Designing a nanobody against a RelE/ParE family toxin

The surface this nanobody covers is a short strand near the target's N-terminus and the helical face beside it, where hydrophobic side chains lie among charged ones. The target is a type II toxin-antitoxin system RelE/ParE family toxin from Pseudomonadota. All structures and binding effects described here are predicted by computation, and none has been measured.

Target sequence: MKVVVHPAAADDLNNAADFYTSQASKQLGLALITEFENAALLLAENPELSTLWRAGTRRFILRRFPFNIVYCLFPDHIFVIAVAHQRRRPGYWRRRQ

Starting nanobody: QVQLVESGGGLVQAGGSLRLACIASGRTFSELNMAWFRQAPGKEREFVAAIGRSGSITYYGESVKGRFTISRDNAKNTVYLQMNRLKPEDTAVYFCAANNNLGKFIVYVSDVAFWGQGTQVTVSS

This is the structural model for those sequences.
Amino acid sequence: MKVVVHPAAADDLNNAADFYTSQASKQLGLALITEFENAALLLAENPELSTLWRAGTRRFILRRFPFNIVYCLFPDHIFVIAVAHQRRRPGYWRRRQ
Amino acid sequence: QVQLVESGGGLVQAGGSLRLACIASGRTFSELNMAWFRQAPGKEREFVAAIGRSGSITYYGESVKGRFTISRDNAKNTVYLQMNRLKPEDTAVYFCAANNNLGKFIVYVSDVAFWGQGTQVTVSS
């Protein structure tokens, strides 16, 4: 199964990585990106690992970072619409669906 | 250093298809996030499509979603752009793009570390 990412979600991830790079280290920023990549591949192989969350979306909690992968499930791919900090109010990605 | 060479551009009628290829020279192709951008005369360079280093993660610009497909073959150091249902508005120089410096995904021109020279695609009505 393929993983398709909304460009805004790719930007969400890049911004989060920049935050960790500036606040801690380049190594930590790169670790966030790597964890996203591994999680996306896992979800491509196991698309129903998480349950429904909001408005037809699902979420997968990253293990080492306080971020959710927010995605929609389609027959032939998952569509990642956000990489969202757990403390951020949900729903701002509604127009990305 | 990475060098990117595009091929497969040309003249095609509206509704037709083309497949672009970009061959990367260098020993780090499997570490590269790859993308295609395009630039029509008088316009800014526009994001078209991107693919992560594993080949499993892709994303598309709104104007090409559902018509274009990006793929890669790491054994051949090549990224492809399959362009279907071409429209005159798709007429542009298409650029291969790559980034390996921060592991970050390519979204903006500023994210790109390496550019190809470009290949012309012309869609006649």

Residues are numbered sequentially along each chain, not by an antibody scheme. The binder's CDR2 pairs with the target's strand through backbone hydrogen bonds, from S56 to V3 and from T58 to V3 and V5. Nearby, binder I57 and Y59 make nonpolar contacts, and R53 forms a salt bridge with target E37. CDR3 covers the helices: F105 lies against target A10, L13 and F36, K104 pairs with D18, and Y108 hydrogen-bonds to D11. Every mutation is in the binder, and each trial is compared with the running best, initially this design.

In the first trial, introducing D111S is predicted to preserve binding to the target. D111 in CDR3 only grazes target N14, and serine makes no lasting contact, so there seems to be little at stake. The starting design remains the running best.

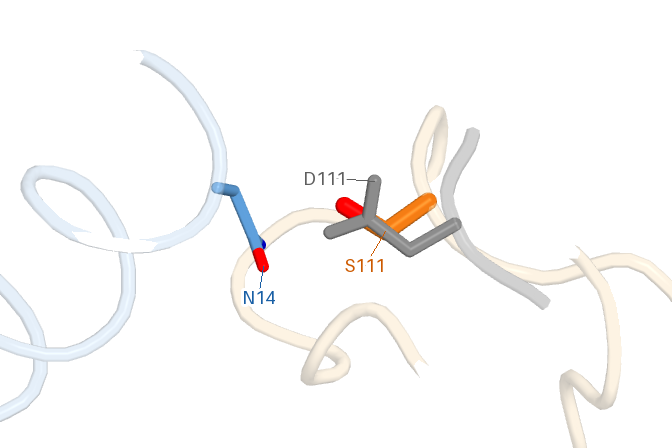
D111S near target N14, with the old side chain in gray, the new one in orange and target residues in blue. Here and below, any dashes link polar atoms that lie close in one sampled model; some don't hold up in repeat predictions, and the text doesn't count them.

The S56Y+T58S+F105S combination compromises predicted affinity. Y56 and S58 keep the backbone bonds to the target's strand, and Y56 reaches target L41. S105 keeps its backbone bond to target N14 but loses the ring's contacts with A10, L13 and F36. Uncovering that hydrophobic patch is a likely cost, although the mutations are not tested separately. None is kept.

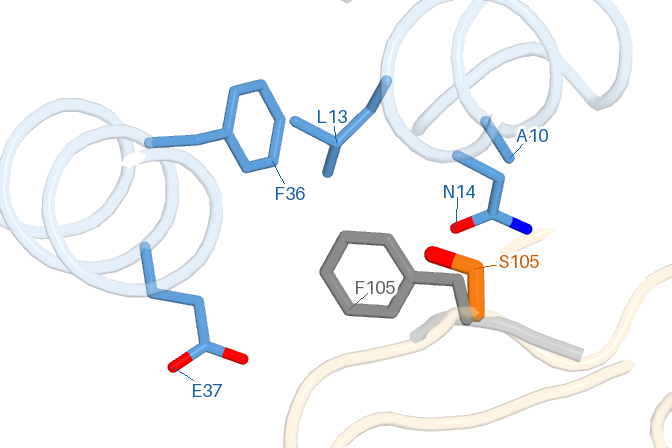
F105S with target A10, L13, N14, F36 and E37.

With S54N in place, the binder is expected to bind better. Serine at this CDR2 position hardly reaches target L41, whereas the longer asparagine rests against it. Binder S56 also gains contact with L41 while losing its backbone bond to V3, and F105 trades target A10 for I33. Better coverage of L41 may explain the gain. This design becomes the running best.

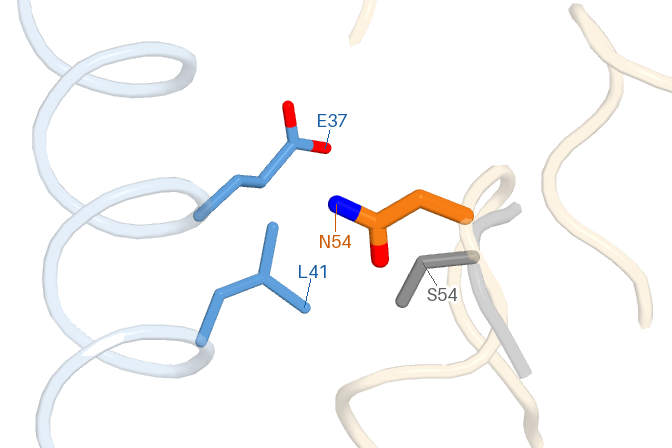
S54N beside target E37 and L41.

Built into the running best, G52L+F105Y+Y108R tightens predicted binding. L52 lies against target E37, where glycine offered no side chain. Y105 keeps the ring's hydrophobic contacts, regains target A10 and adds a hydrogen bond to E37, as its hydroxyl allows. R108 replaces a hydrogen bond to target D11 with a salt bridge, and the S56 backbone bond returns. Each mutation is chemically well matched, so the credit stays shared, and all three are carried forward.

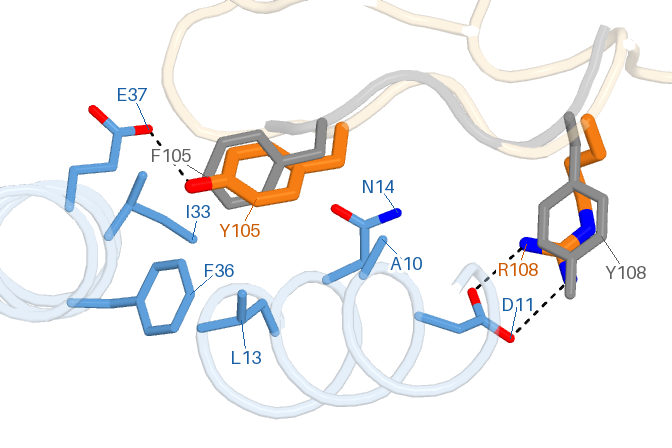
F105Y and Y108R with target A10, D11, L13, N14, I33, F36 and E37.

The I57F mutation leaves predicted affinity about where it was. Isoleucine touches target V3 and E37, and the larger ring extends to F36, A40 and L41. However, binder L52 and Y105 stop resting against E37, so the gains and losses may cancel. The running best keeps I57.

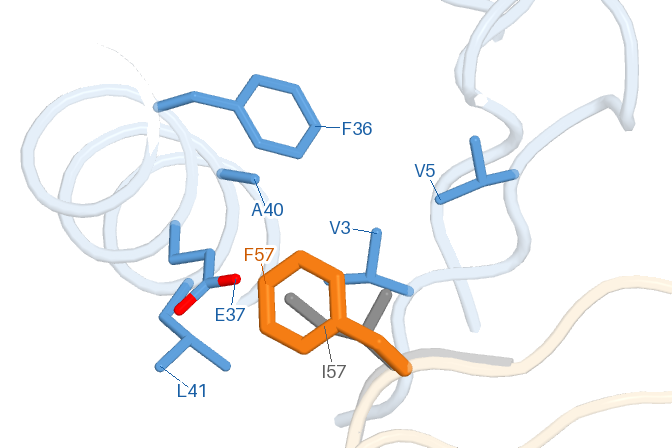
I57F among target V3, V5, F36, E37, A40 and L41.

Carrying R53A+I57L+Y105R, the binder is expected to bind far worse. A53 gives up the salt bridge to target E37, while L57 contacts V3, V5 and L41. R105 forms its own salt bridge with E37 but abandons the hydrophobic patch of A10, L13, I33 and F36. The new charge pair apparently cannot repay the combined losses, which include the S56 backbone bond. The set is dropped.

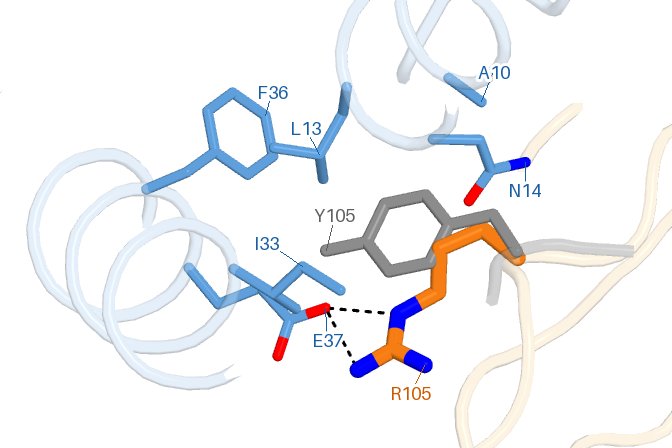
Y105R with target A10, L13, N14, I33, F36 and E37.

Introducing L52F+G103H+V107P greatly loosens binding in the model. F52 still meets target E37, H103 reaches K26 and L30, and P107 touches P7 and D11 as well as A10. Yet binder Y105 loses some of its contacts, the S56 backbone bond disappears, and binder D111 approaches the like-charged target D11. Replacing a flexible glycine and adding a rigid proline may distort CDR3, but the cause is not isolated. The running best stands.

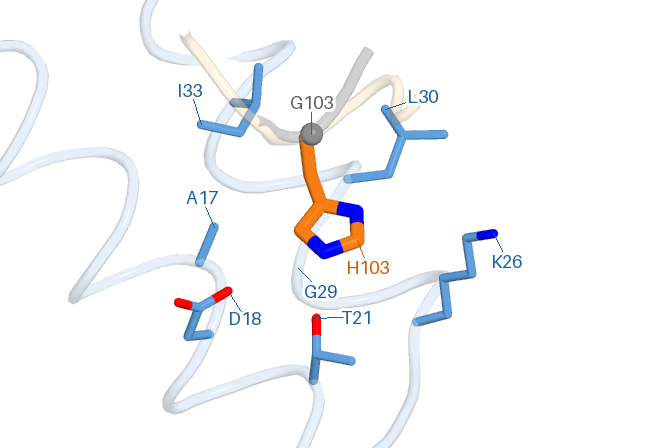
G103H with target A17, D18, T21, K26, G29, L30 and I33.

The L102P mutation has little effect on computed affinity. Leucine in this design only brushes target L30 and I33, and proline settles against L30. This part of CDR3 seems to tolerate a constrained backbone without profiting from it, and L102 stays.

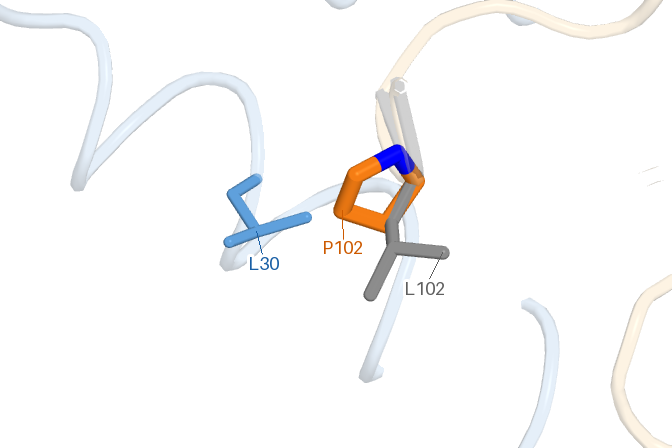
L102P next to target L30.

With I57V+G103Y+Y105T, the binder is predicted to bind much more weakly. The shorter V57 only skims the target's strand, while Y103 finds target L30. T105 hydrogen-bonds to N14 but loses the tyrosine's hydrophobic contacts and its bond to E37. The salt bridge from binder R108 to D11 also breaks. Shrinking two interface side chains probably leaves the surfaces poorly fitted, and nothing is retained.

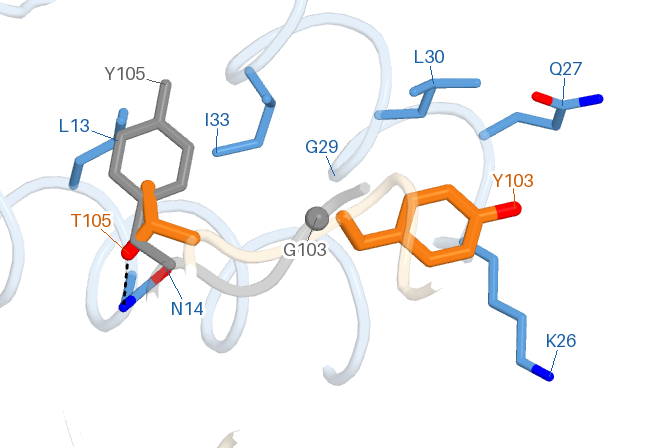
Y105T and G103Y with target L13, N14, K26, Q27, G29, L30 and I33.

Placed in the running best, Y59R sharply loosens predicted binding. Tyrosine covers target V5 and A10, spanning strand and helix. Arginine lies along V5, H6 and P7, leaving A10 and finding no salt bridge for its charge. Binder Y105 also loses its hold on target I33 and E37. Since this mutation comes alone, it points directly to position 59, where the ring may help seat CDR3 as well as CDR2. Y59 stays.

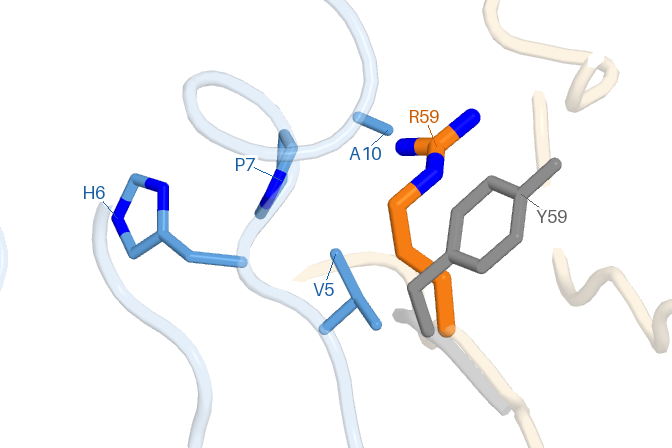
Y59R with target V5, H6, P7 and A10.

The N54V+S56Y+G103N combination boosts predicted affinity. V54 rests against target E37. Y56 keeps the backbone bond to V3, covers E37 and L41, and hydrogen-bonds to the E37 backbone. Where glycine made only glancing contacts, N103 touches target L30 and hydrogen-bonds to the backbone of K26 and L30. These additions appear to outweigh the loss of binder R53's salt bridge. S56Y also belonged to the second trial's losing set, a reminder that a group's outcome says little about any one member. All three mutations enter the running best.

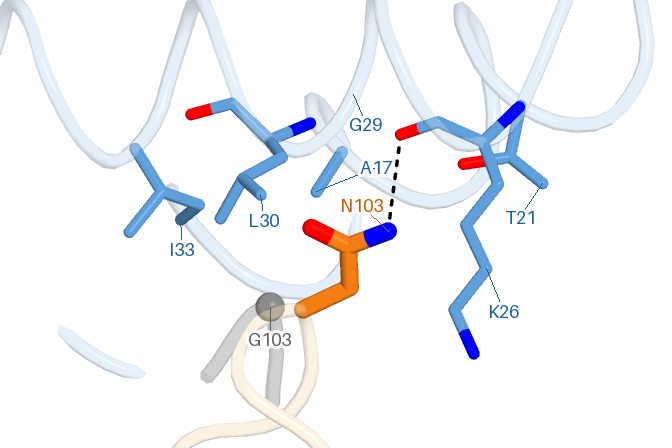
G103N with target A17, T21, K26, G29, L30 and I33.

With V54M in place, the binder is expected to bind about the same. Methionine lies against target E37 just as valine does. The R53 salt bridge returns, but binder Y56 and I57 lose some contact, so the extra length seems to bring no net benefit. V54 is retained.

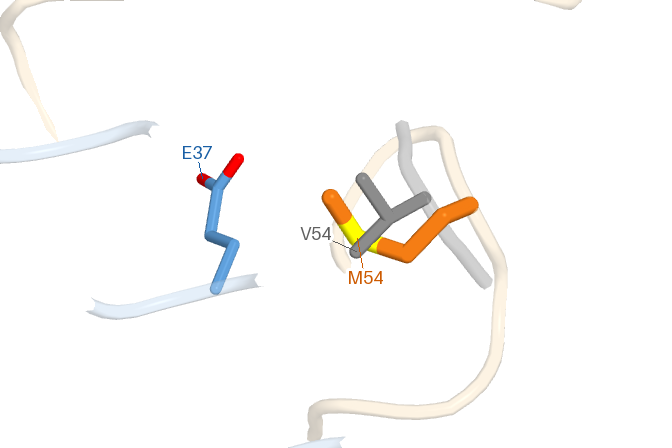
V54M beside target E37.

Introducing L102V preserves modelled binding. Leucine now rests on target L30, and the shorter valine only grazes L30 and I33. Together with the proline result, this suggests that the side chain at 102 contributes little. The running best is unchanged.

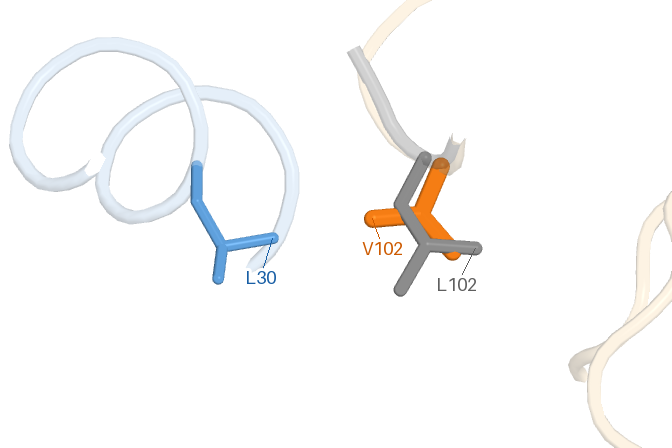
L102V next to target L30.

The T58N+Y59M+K104G combination lowers predicted affinity. N58 maintains the backbone pairing with the target's strand, and M59 still covers V5 and A10. G104, however, removes the salt bridge to target D18, and its neighbor N103 loses its hydrogen bonds to the target's backbone. Those losses offer the readiest explanation, though a cost from removing the ring at 59 cannot be excluded. The set is discarded.

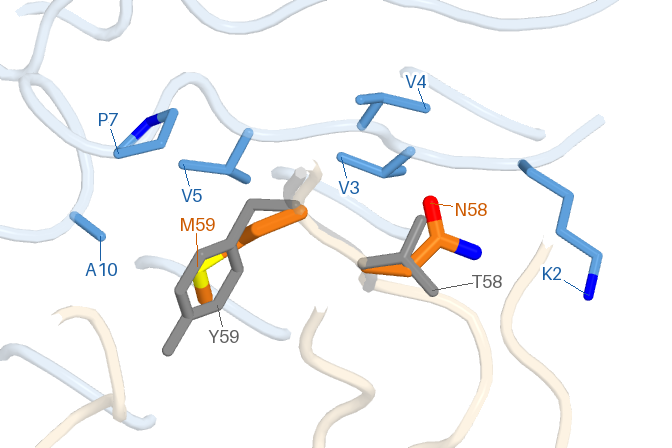
T58N and Y59M with target K2, V3, V4, V5, P7 and A10.

Given L52E+Y56H+Y105R, the binder is expected to bind worse. E52 brings a negative charge close to target E37. H56 loses the tyrosine's hydrogen bonds and only brushes V3 and L41. This time R105 does lie across target A10, L13 and I33, but it makes no bond to E37. Charge repulsion and a looser CDR2 could therefore matter as much as the change at 105. None of the three is kept.

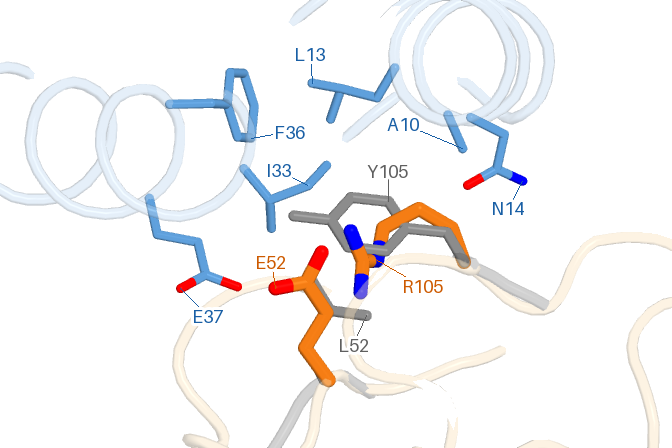
Y105R and L52E with target A10, L13, N14, I33, F36 and E37.

Added to the running best, N33R loosens predicted binding. The binder's N33, in CDR1, makes no persistent contact, whereas arginine forms a salt bridge with target E37. Meanwhile binder V54 and Y56 stop resting against E37, and I57 loses V5. The long side chain may be disturbing a site that CDR2 already fills, so even a well-matched charge can be a poor trade. N33 stays.

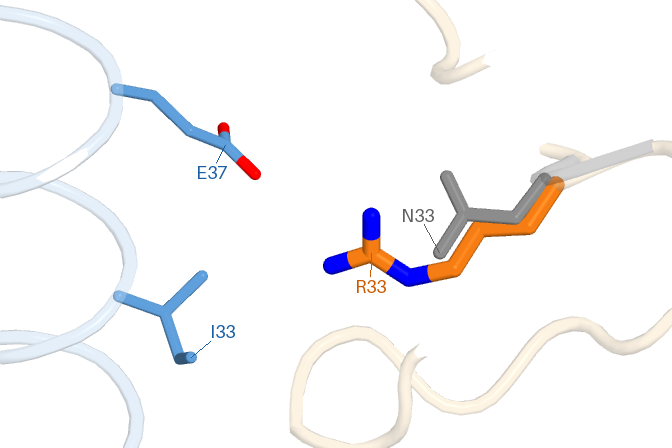
Binder N33R with target I33 and E37.

The L52N+N103I+K104R combination compromises computed affinity. N52, like the leucine it replaces, is only marginally in contact with target E37, and R104 keeps the salt bridge to D18. I103 touches target L30 and I33, but its side chain cannot make asparagine's hydrogen bonds. Losing those bonds, along with binder V54's contact with E37, is the likeliest cost. The running best holds.

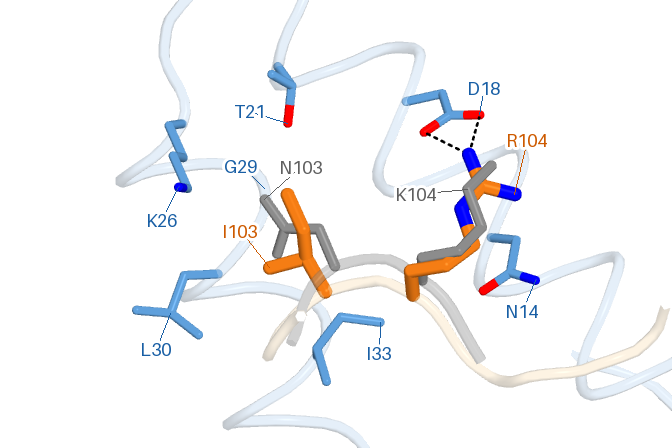
N103I and K104R with target N14, D18, T21, K26, G29, L30 and I33.

With Y56L+N101M+N103Y in place, the binder is predicted to bind worse. L56 keeps the backbone bond to target V3 and the contact with L41 but lets go of E37. M101 makes no lasting contact where asparagine only grazed K26. Y103 skims the helical face without bonding to the backbone of K26 or L30. The lost hydrogen bonds at 56 and 103 probably both contribute, and the set is dropped.

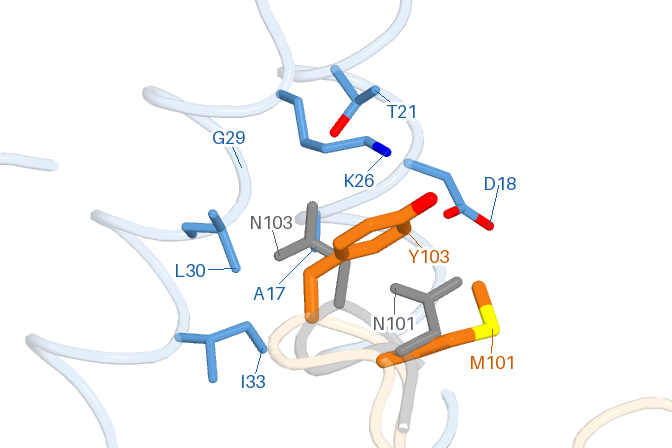
N103Y and N101M with target A17, D18, T21, K26, G29, L30 and I33.

The best design overall is the one from the eleventh trial, which differs from the start by G52L+S54V+S56Y+G103N+F105Y+Y108R. It is predicted to bind far better than the starting nanobody, and its interface is modelled with confidence.

Final nanobody: QVQLVESGGGLVQAGGSLRLACIASGRTFSELNMAWFRQAPGKEREFVAAILRVGYITYYGESVKGRFTISRDNAKNTVYLQMNRLKPEDTAVYFCAANNNLNKYIVRVSDVAFWGQGTQVTVSS

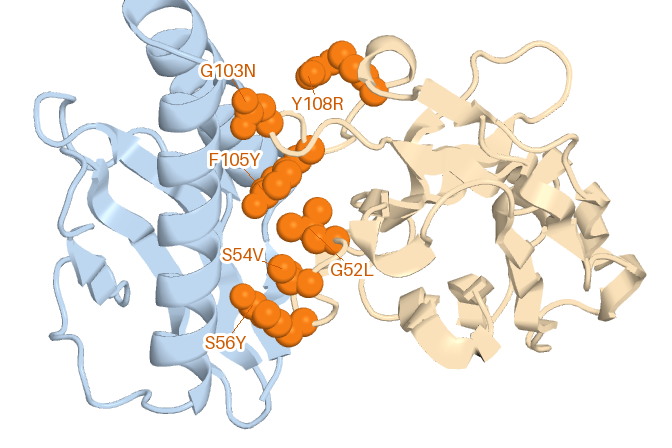
The whole final complex, with the target in pale blue, the binder in pale orange and the side chains that differ from the start as orange spheres.

For this target, the predictions favor a binder that pairs with the strand and fits closely over the helices. In CDR2, the backbone at 56 and 58 bonds to target V3 and V5, I57 adds hydrophobic contact, and tyrosine at 59 spans V5 and A10. Tyrosine at 56 covers target E37 and L41, with valine or methionine equally suitable at 54. In CDR3, the favored design has tyrosine at 105 over target A10, L13 and I33, asparagine at 103 bonding to the backbone of K26 and L30, and positive side chains at 104 and 108 facing D18 and D11. Most of these preferences are inferred from grouped mutations. Positions 102 and 111 tolerate the substitutions tried.

The clearest things to avoid are arginine at binder positions 59 and 33, each predicted to be harmful on its own. With less certainty, the predictions also disfavor removing the ring at 105, putting bulky side chains at 103, losing the positive charge at 104, and placing an acid near target E37. Throughout, a new contact seems worthwhile only when it adds more than it displaces.